# Reading the interface of a minibinder for a DUF424 protein

The starting design is a helical minibinder of 80 residues that lays its third helix across the strands of its target, a DUF424 family protein from Thermoprotei.

Target sequence: MYAYVKKYYEGGDVVVLAVCDEEVLGKVLREGEVVLDISKEFFNGFKTHVDDIPYLLEGAVSAVLVGDNVVRKAIEAGYIHPEAVLTVCNVPYAYFVKI

Starting design: NKLKAKKKAYKKILKYLKKRLLKLVKKMKNKKELEKMVNKLFDKMIKAIEEAKSEKTLNAFGKLFISILKDLIEIVAKNQ

Predicted complex (target, then binder):
């Protein structure tokens, strides 16, 4: 299972990490007042296996995580509390901010 | 310059969204603690915006932080 990842740097630090499941890239999901734009410009940097996501999050200051597989990996690794997971069109997503 | 102007624009948007969120939070039972958490989160967002050195990084912060505050507004509004 694969994910798209884009890294945003400030100096040598990854300050924003945008991660989404392969199958959701490029979608705009709308439910009520919530709009989740999974744009290629924001999420498409490189493709990697979802098993890499916990390691990428270790080095990131903040992230947005979209999709069943990406969110599951982040929960399993302890970065996202299950109660903090949001949904739009049955797609789970979450924000991570290391403060 | 263009970077400075974009920082000002993002900060203005984030300030607006924070004010909307605080209005909703003030109606809640534990408002004092929640206001403290919102202000603390907002201050960190502003610091990140101010410290950004590239347009690409600034836009990434802007998109992320606007999304977070908008989603928090919706969550709190639904629980009213």
């Amino acid at each position: 299972m694969y994910a798209y990842v884009k890294k945003y740097y400030e100096g040598g630090d990854v300050v924003v990490l945008a991660v989404c499941d392969e199958e959701v890239l490029g979608k705009v999901l709308r439910e009520g007042e919530v709009v989740l734009d999974i744009s290629k410009e924001f999420f498409n940097g490189f493709k990697t296996h979802v098993d890499d996501i916990p390691y990428l999050l270790e080095g990131a200051v903040s992230a947005v995580l979209v999709g069943d597989n990406v969110v599951r990996k982040a929960i399993e690794a302890g970065y996202i509390h299950p109660e903090a997971v949001l949904t739009v069109c049955n797609v789970p997503y979450a924000y991570f901010v290391k403060i | 310059n263009k970077l400075k102007a974009k920082k000002k624009a993002y900060k203005k948007i984030l300030k607006y969204l924070k004010k909307r969120l605080l209005k909703l939070v003030k109606k809640m039972k534990n408002k004092k603690e929640l206001e403290k958490m919102v202000n603390k989160l907002f201050d960190k967002m502003i610091k990140a915006i101010e410290e950004a050195k590239s347009e690409k990084t600034l836009n990434a912060f802007g998109k992320l932080f606007i999304s977070i505050l908008k989603d928090l507004i919706e969550i709190v509004a639904k629980n009213q």

Along that helix, binder A60, F61, L64 and I68 cover a patch formed by target Y8, V15, V16, V64 and Y95. At one end, the preceding loop meets target E10; at the other, binder D71 hydrogen-bonds to target Y93 and Y95.

All structures and effects on binding here are computed predictions, not measurements. Each step alters the template, meaning the best design so far.

## 1. K63I

Can we order K63I without worrying about losing binding? No, predicted binding drops. Lysine and isoleucine both rest against target F42 from the third helix, so the contacts leave the loss unexplained. The template keeps K63.

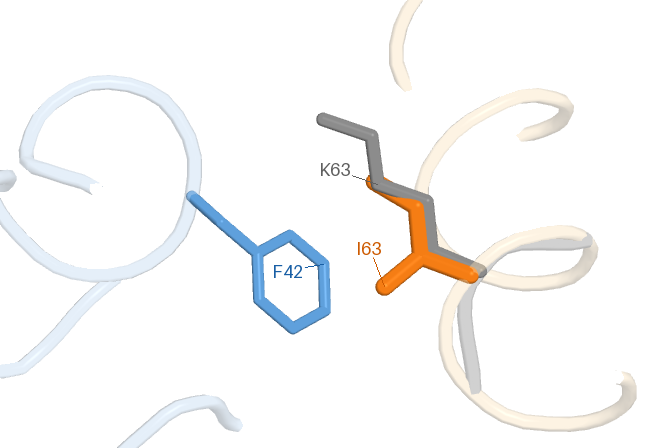
K63I beside target F42, with the old side chain gray, the new one orange and target residues blue. Throughout, dashed lines are the polar contacts of just the one model drawn; the text counts only contacts that most of the models share.

## 2. A60N and I68T

Do A60N and I68T weaken the interaction? Yes, the predicted weakening is large. Binder A60 sits against target Y8 and V16, and binder I68 against target Y95, but the variant cannot be placed reliably. Both substitutions bring polar groups to a greasy surface, so either could be responsible.

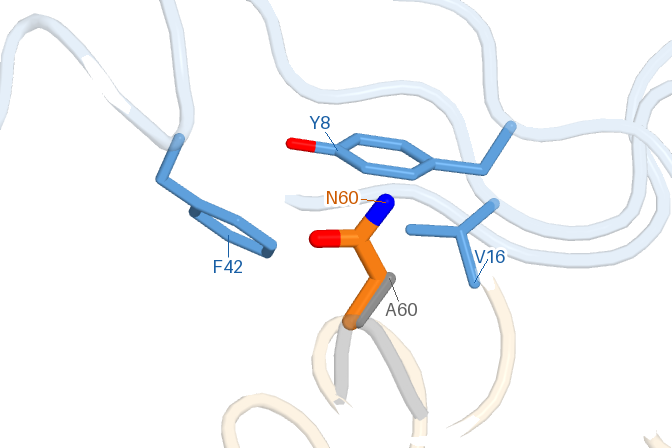
A60N, laid onto the earlier pose, with target Y8, V16 and F42.

## 3. F61M

Is it true that F61M would outperform the template? No, the two are predicted to tie. Methionine lies on target V15 and V16 just as phenylalanine does, suggesting that this contact needs no aromatic ring. The template retains F61.

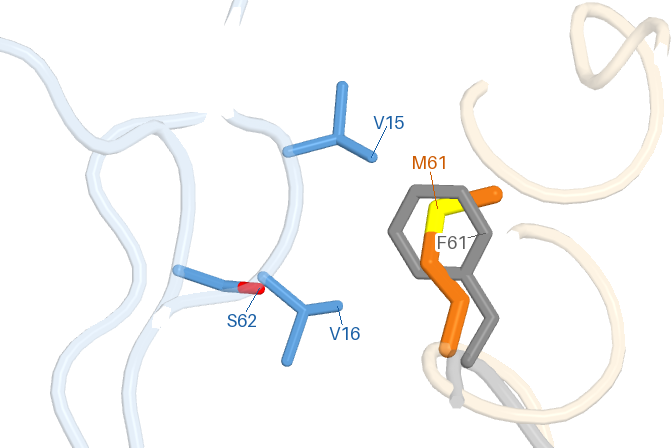
F61M with target V15, V16 and S62.

## 4. S54R and K56E

Suppose someone claims that S54R and K56E impair recognition. Is that so? No, predicted recognition improves greatly, and this variant becomes the template.

Binder K56, early in the third helix, holds a positive charge near target K6. Glutamate turns that repulsion into a salt bridge while still leaning on target Y8. In the loop, binder S54 grazes target E10, and R54 grazes both Y9 and E10. The charge reversal is a plausible explanation, but neither substitution is tested alone.

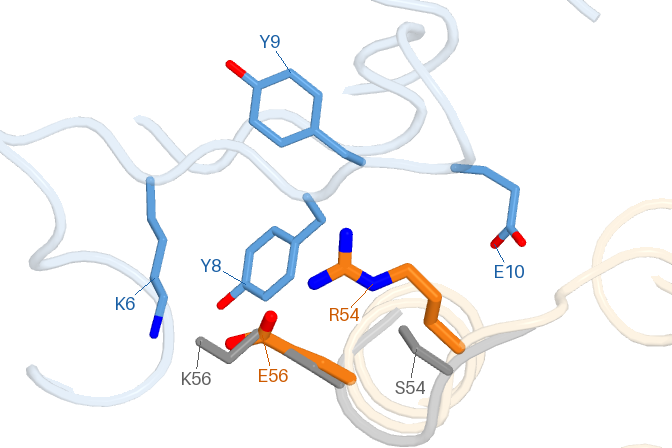
K56E and S54R with target K6, Y8, Y9 and E10.

## 5. A52E and E74Q

Would you call A52E with E74Q a gain or a loss? Seemingly a large loss in predicted binding. In the template, binder A52 skims target E10 and binder E74 touches target E33; the variant has no dependable placement. A new negative charge near target E10 may be repelled, though the two effects cannot be separated.

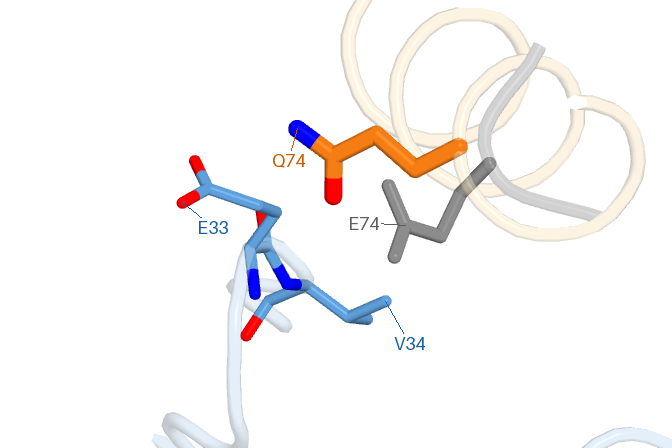
E74Q, laid onto the earlier pose, with target E33 and V34.

## 6. A60V

How does A60V bind compared with the template? Far more weakly, by prediction. The alanine methyl nestles against target Y8 and V16, and with valine no convincing complex emerges. Since valine is also hydrophobic, the likely trouble is its branched bulk, which may hold the helix off the strands.

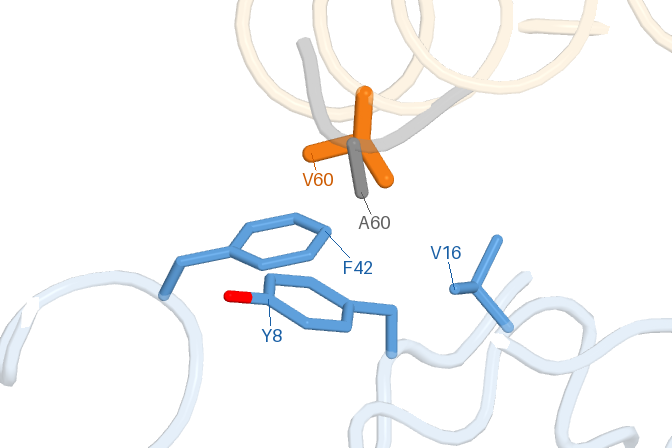
A60V with target Y8, V16 and F42.

## 7. I75V

Could we safely order I75V? Yes, binding is expected to hold steady. Late in the third helix, isoleucine rests on target L86, which the shorter valine hardly reaches. Meanwhile binder R54 gains a hydrogen bond to the backbone of target Y9. With no net advantage, I75 stays.

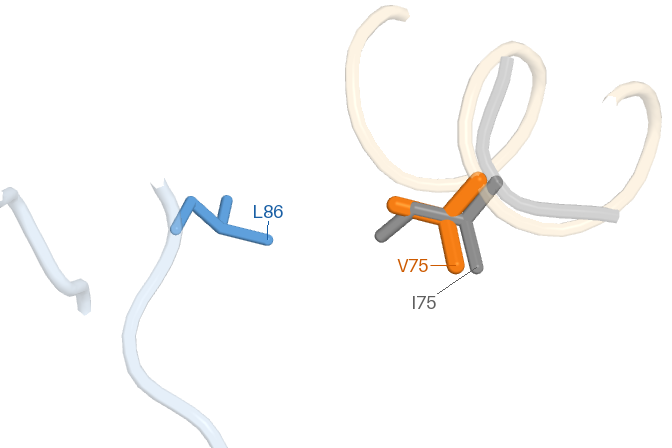
I75V with target L86.

## 8. E56I and D71M

Does combining E56I with D71M loosen the interaction? Yes, severely in the prediction, which settles on no clear binding arrangement. Isoleucine cannot make binder E56's salt bridge to target K6. Methionine cannot replace the hydrogen bonds that binder D71, lying against target L86, makes to Y93 and Y95. Either loss, or both, could explain the result.

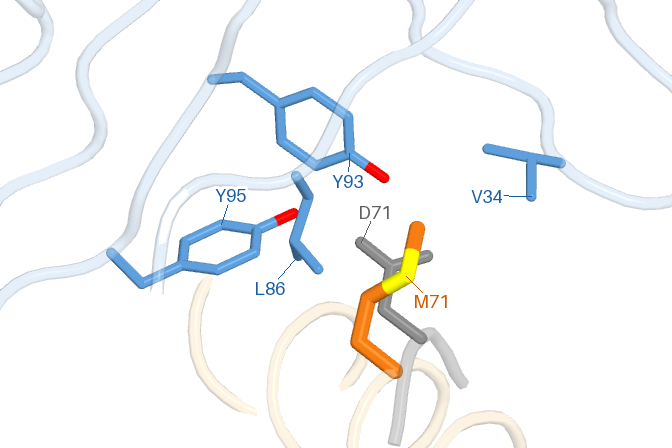
D71M with target V34, L86, Y93 and Y95.

## 9. F61Y

F61Y would beat the template, true or false? False, their computed binding is about level. Tyrosine keeps the contact with target V15 and V16, apparently accommodating its hydroxyl. Elsewhere binder T57 settles against target Y9, while binder I75 leaves target L86. The template is unchanged.

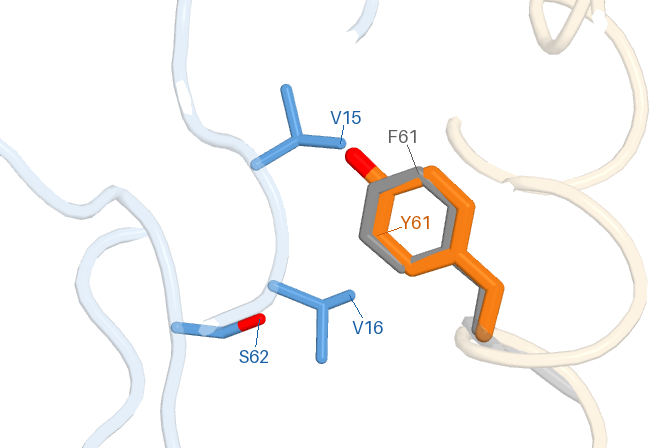
F61Y with target V15, V16 and S62.

## 10. K53T

Is it fair to say that K53T impairs recognition? No, modelled recognition improves, and T53 joins the template. Lysine at this loop position lies against target E10 and makes a backbone hydrogen bond to it. Threonine keeps both contacts and adds a side-chain hydrogen bond, while binder T57 gains contact with target Y9. A short, well-placed hydroxyl seems to serve this glutamate better than a long, flexible cation.

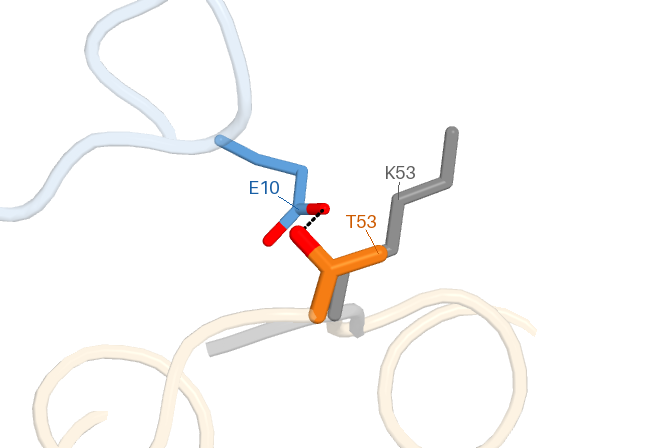
K53T with target E10.

## 11. F61R and I68V

Is F61R with I68V a gain or a loss, in your view? A heavy predicted loss, with no trustworthy position for the binder. Arginine brings charge to where phenylalanine covers target V15 and V16, and valine shortens the side chain meeting target Y95. Burying a charge is probably costly, but the pair leaves the blame unassigned.

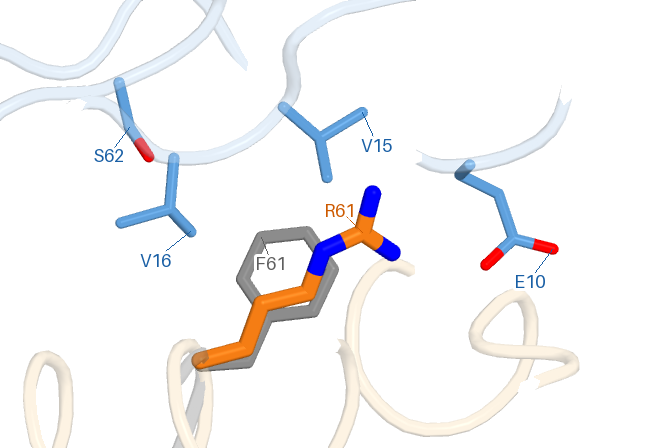
F61R, laid onto the earlier pose, with target E10, V15, V16 and S62.

## 12. S67A and A77K

How does the variant with S67A and A77K compare? It is predicted to bind much as the template does. Alanine touches target Y95 as serine does, so the hydroxyl looks dispensable. Binder position 77, near the helix's end, makes no lasting target contact with either side chain. Neither substitution is carried forward.

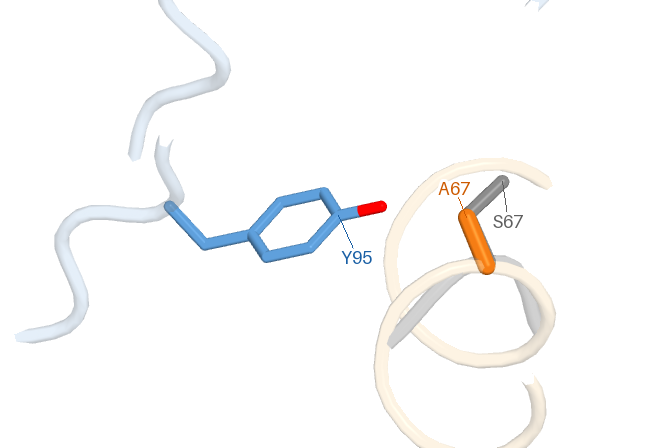
S67A with target Y95.

## 13. L64S

Can we order L64S and count on keeping the binding? No, it is expected to fall sharply. Binder L64 sits mid-interface against target V16, V64 and Y95. Serine only brushes the last two, and binder K63 loses contact with target F42. A small polar group probably leaves this hydrophobic center unfilled.

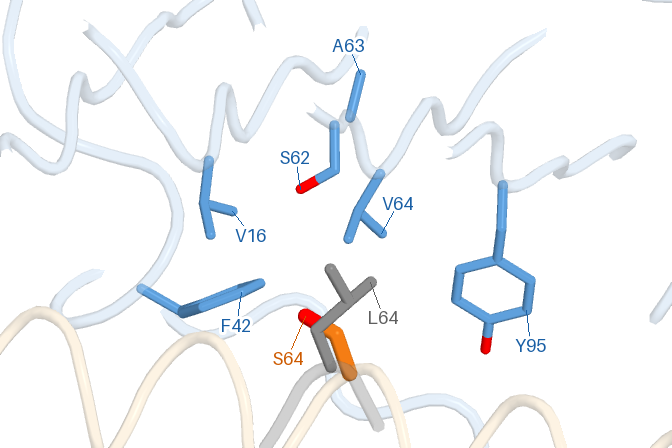
L64S with target V16, F42, S62, A63, V64 and Y95.

## 14. E51N

Does E51N weaken the interaction? No, the modelled interaction is essentially unaffected. From the second helix, either side chain scarcely reaches target E10. The close approach of like charges between binder E74 and target E33 disappears without evident benefit, and the template keeps E51.

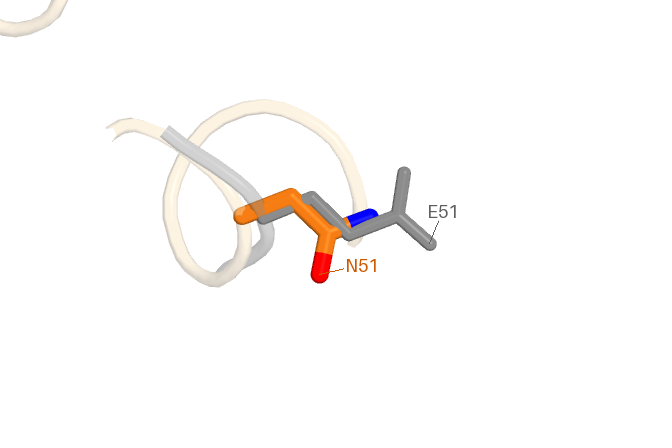
E51N, with no target residue close enough to draw.

## 15. S67A and I68H

Is it true that S67A with I68H would outdo the template? No, it is predicted to fall far short. Histidine still meets target Y95, but alanine now hardly does. Binder L41 and K44 gain contact with target V97, and binder L64 with target A63. However, the salt bridge to target K6 breaks, and binder T57 and D71 lose their packing against target Y9 and L86, respectively.

The more polar, differently shaped histidine may shift the helix. Step 12 suggests that S67A is tolerable, though I68H is never tested alone.

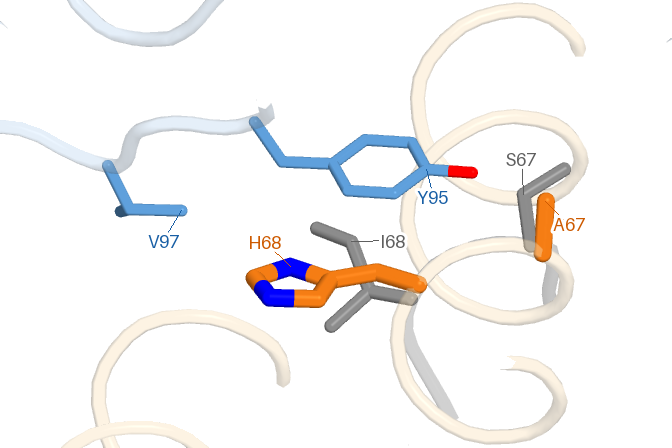
I68H and S67A with target Y95 and V97.

## 16. F61I and L64K

Would you agree that F61I with L64K impairs recognition? It does, drastically, according to the prediction, and the binder's placement becomes uncertain. Isoleucine reshapes the contact with target V15 and V16, while lysine puts a charge where leucine meets target V16, V64 and Y95. Step 13 makes losing leucine a reasonable suspect, without clearing F61I.

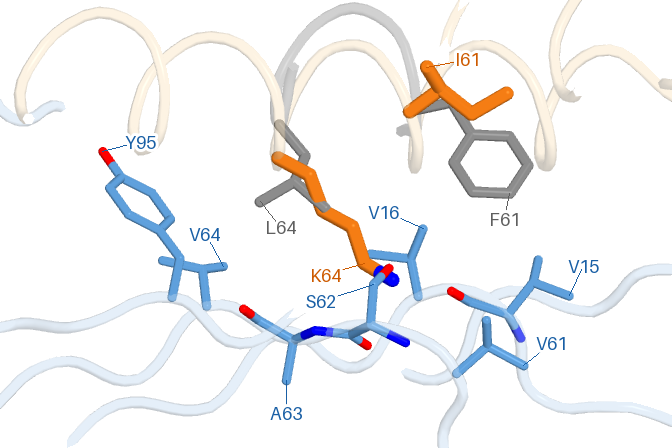
L64K and F61I, laid onto the earlier pose, with target V15, V16, V61, S62, A63, V64 and Y95.

## 17. K63I

On the present template, is K63I a gain or a loss? Seemingly neither; the prediction is a wash, and K63 stays. Both side chains again touch target F42. The loss in step 1 therefore may depend on the surrounding sequence, though the contacts do not show how.

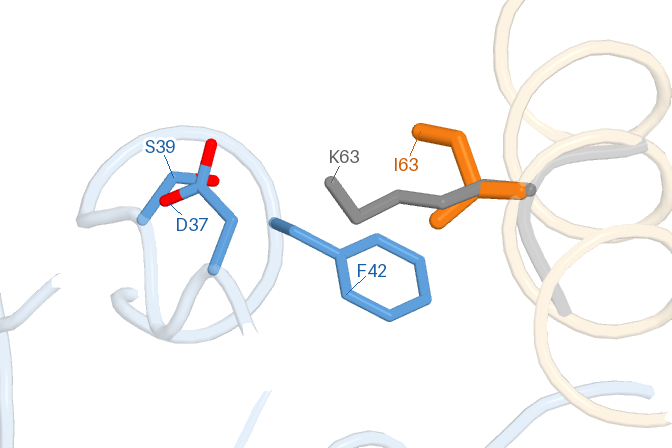
K63I with target D37, S39 and F42.

## 18. A52H

How does A52H bind relative to the template? Much more weakly, as computed. Histidine presses against target E10, which alanine only skims, but binder T53 stops packing there and binder L64 loses target V64. Extra bulk in the loop may displace more useful contacts.

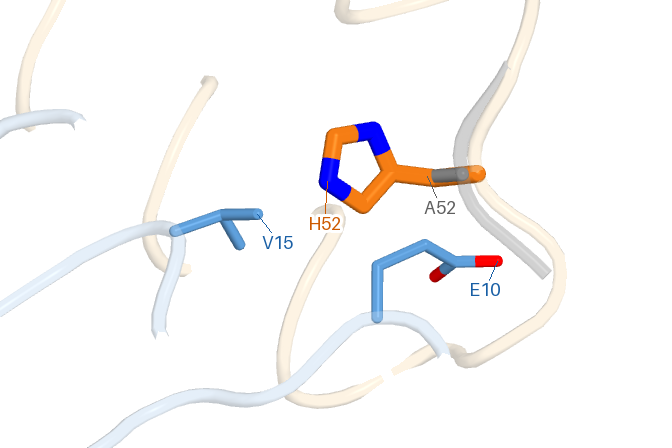
A52H with target E10 and V15.

## What this target wants from a binder

The best design is the template from step 10. It carries K53T, S54R and K56E, and its predicted binding is far better than that of the starting design.

Final design: NKLKAKKKAYKKILKYLKKRLLKLVKKMKNKKELEKMVNKLFDKMIKAIEEATREETLNAFGKLFISILKDLIEIVAKNQ

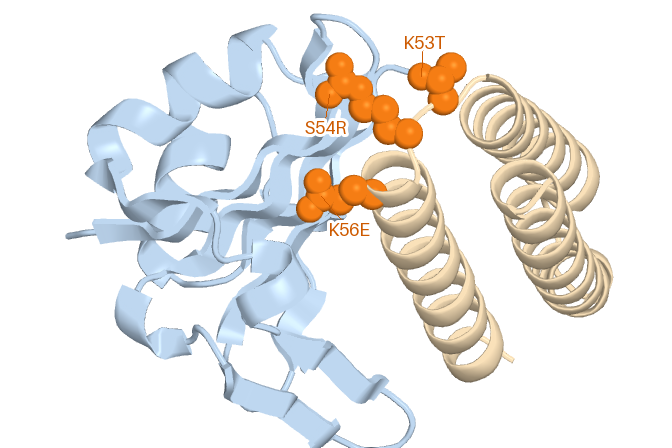
The final complex, with the target pale blue, the binder pale orange and side chains that differ from the start as orange spheres.

The predictions favor a hydrophobic helix face over the target's strands: a tiny alanine at binder position 60, leucine at 64 and probably isoleucine at 68. Binder position 61 is more forgiving, accepting phenylalanine, methionine or tyrosine.

Around that core, they favor matched polar partners. Binder T53 hydrogen-bonds to target E10, and binder E56, introduced together with R54, pairs with target K6. Binder D71 bonds to target Y93 and Y95 and looks worth keeping, although its contribution is never isolated. The substitutions tried at binder positions 51, 75 and 77 make little difference.

The predictions argue against extra bulk at binder positions 52 and 60 and against a small polar residue at 64. Less directly, the paired substitutions warn against charged or polar side chains in the core formed by binder positions 60, 64 and 68, and against a charge at 61.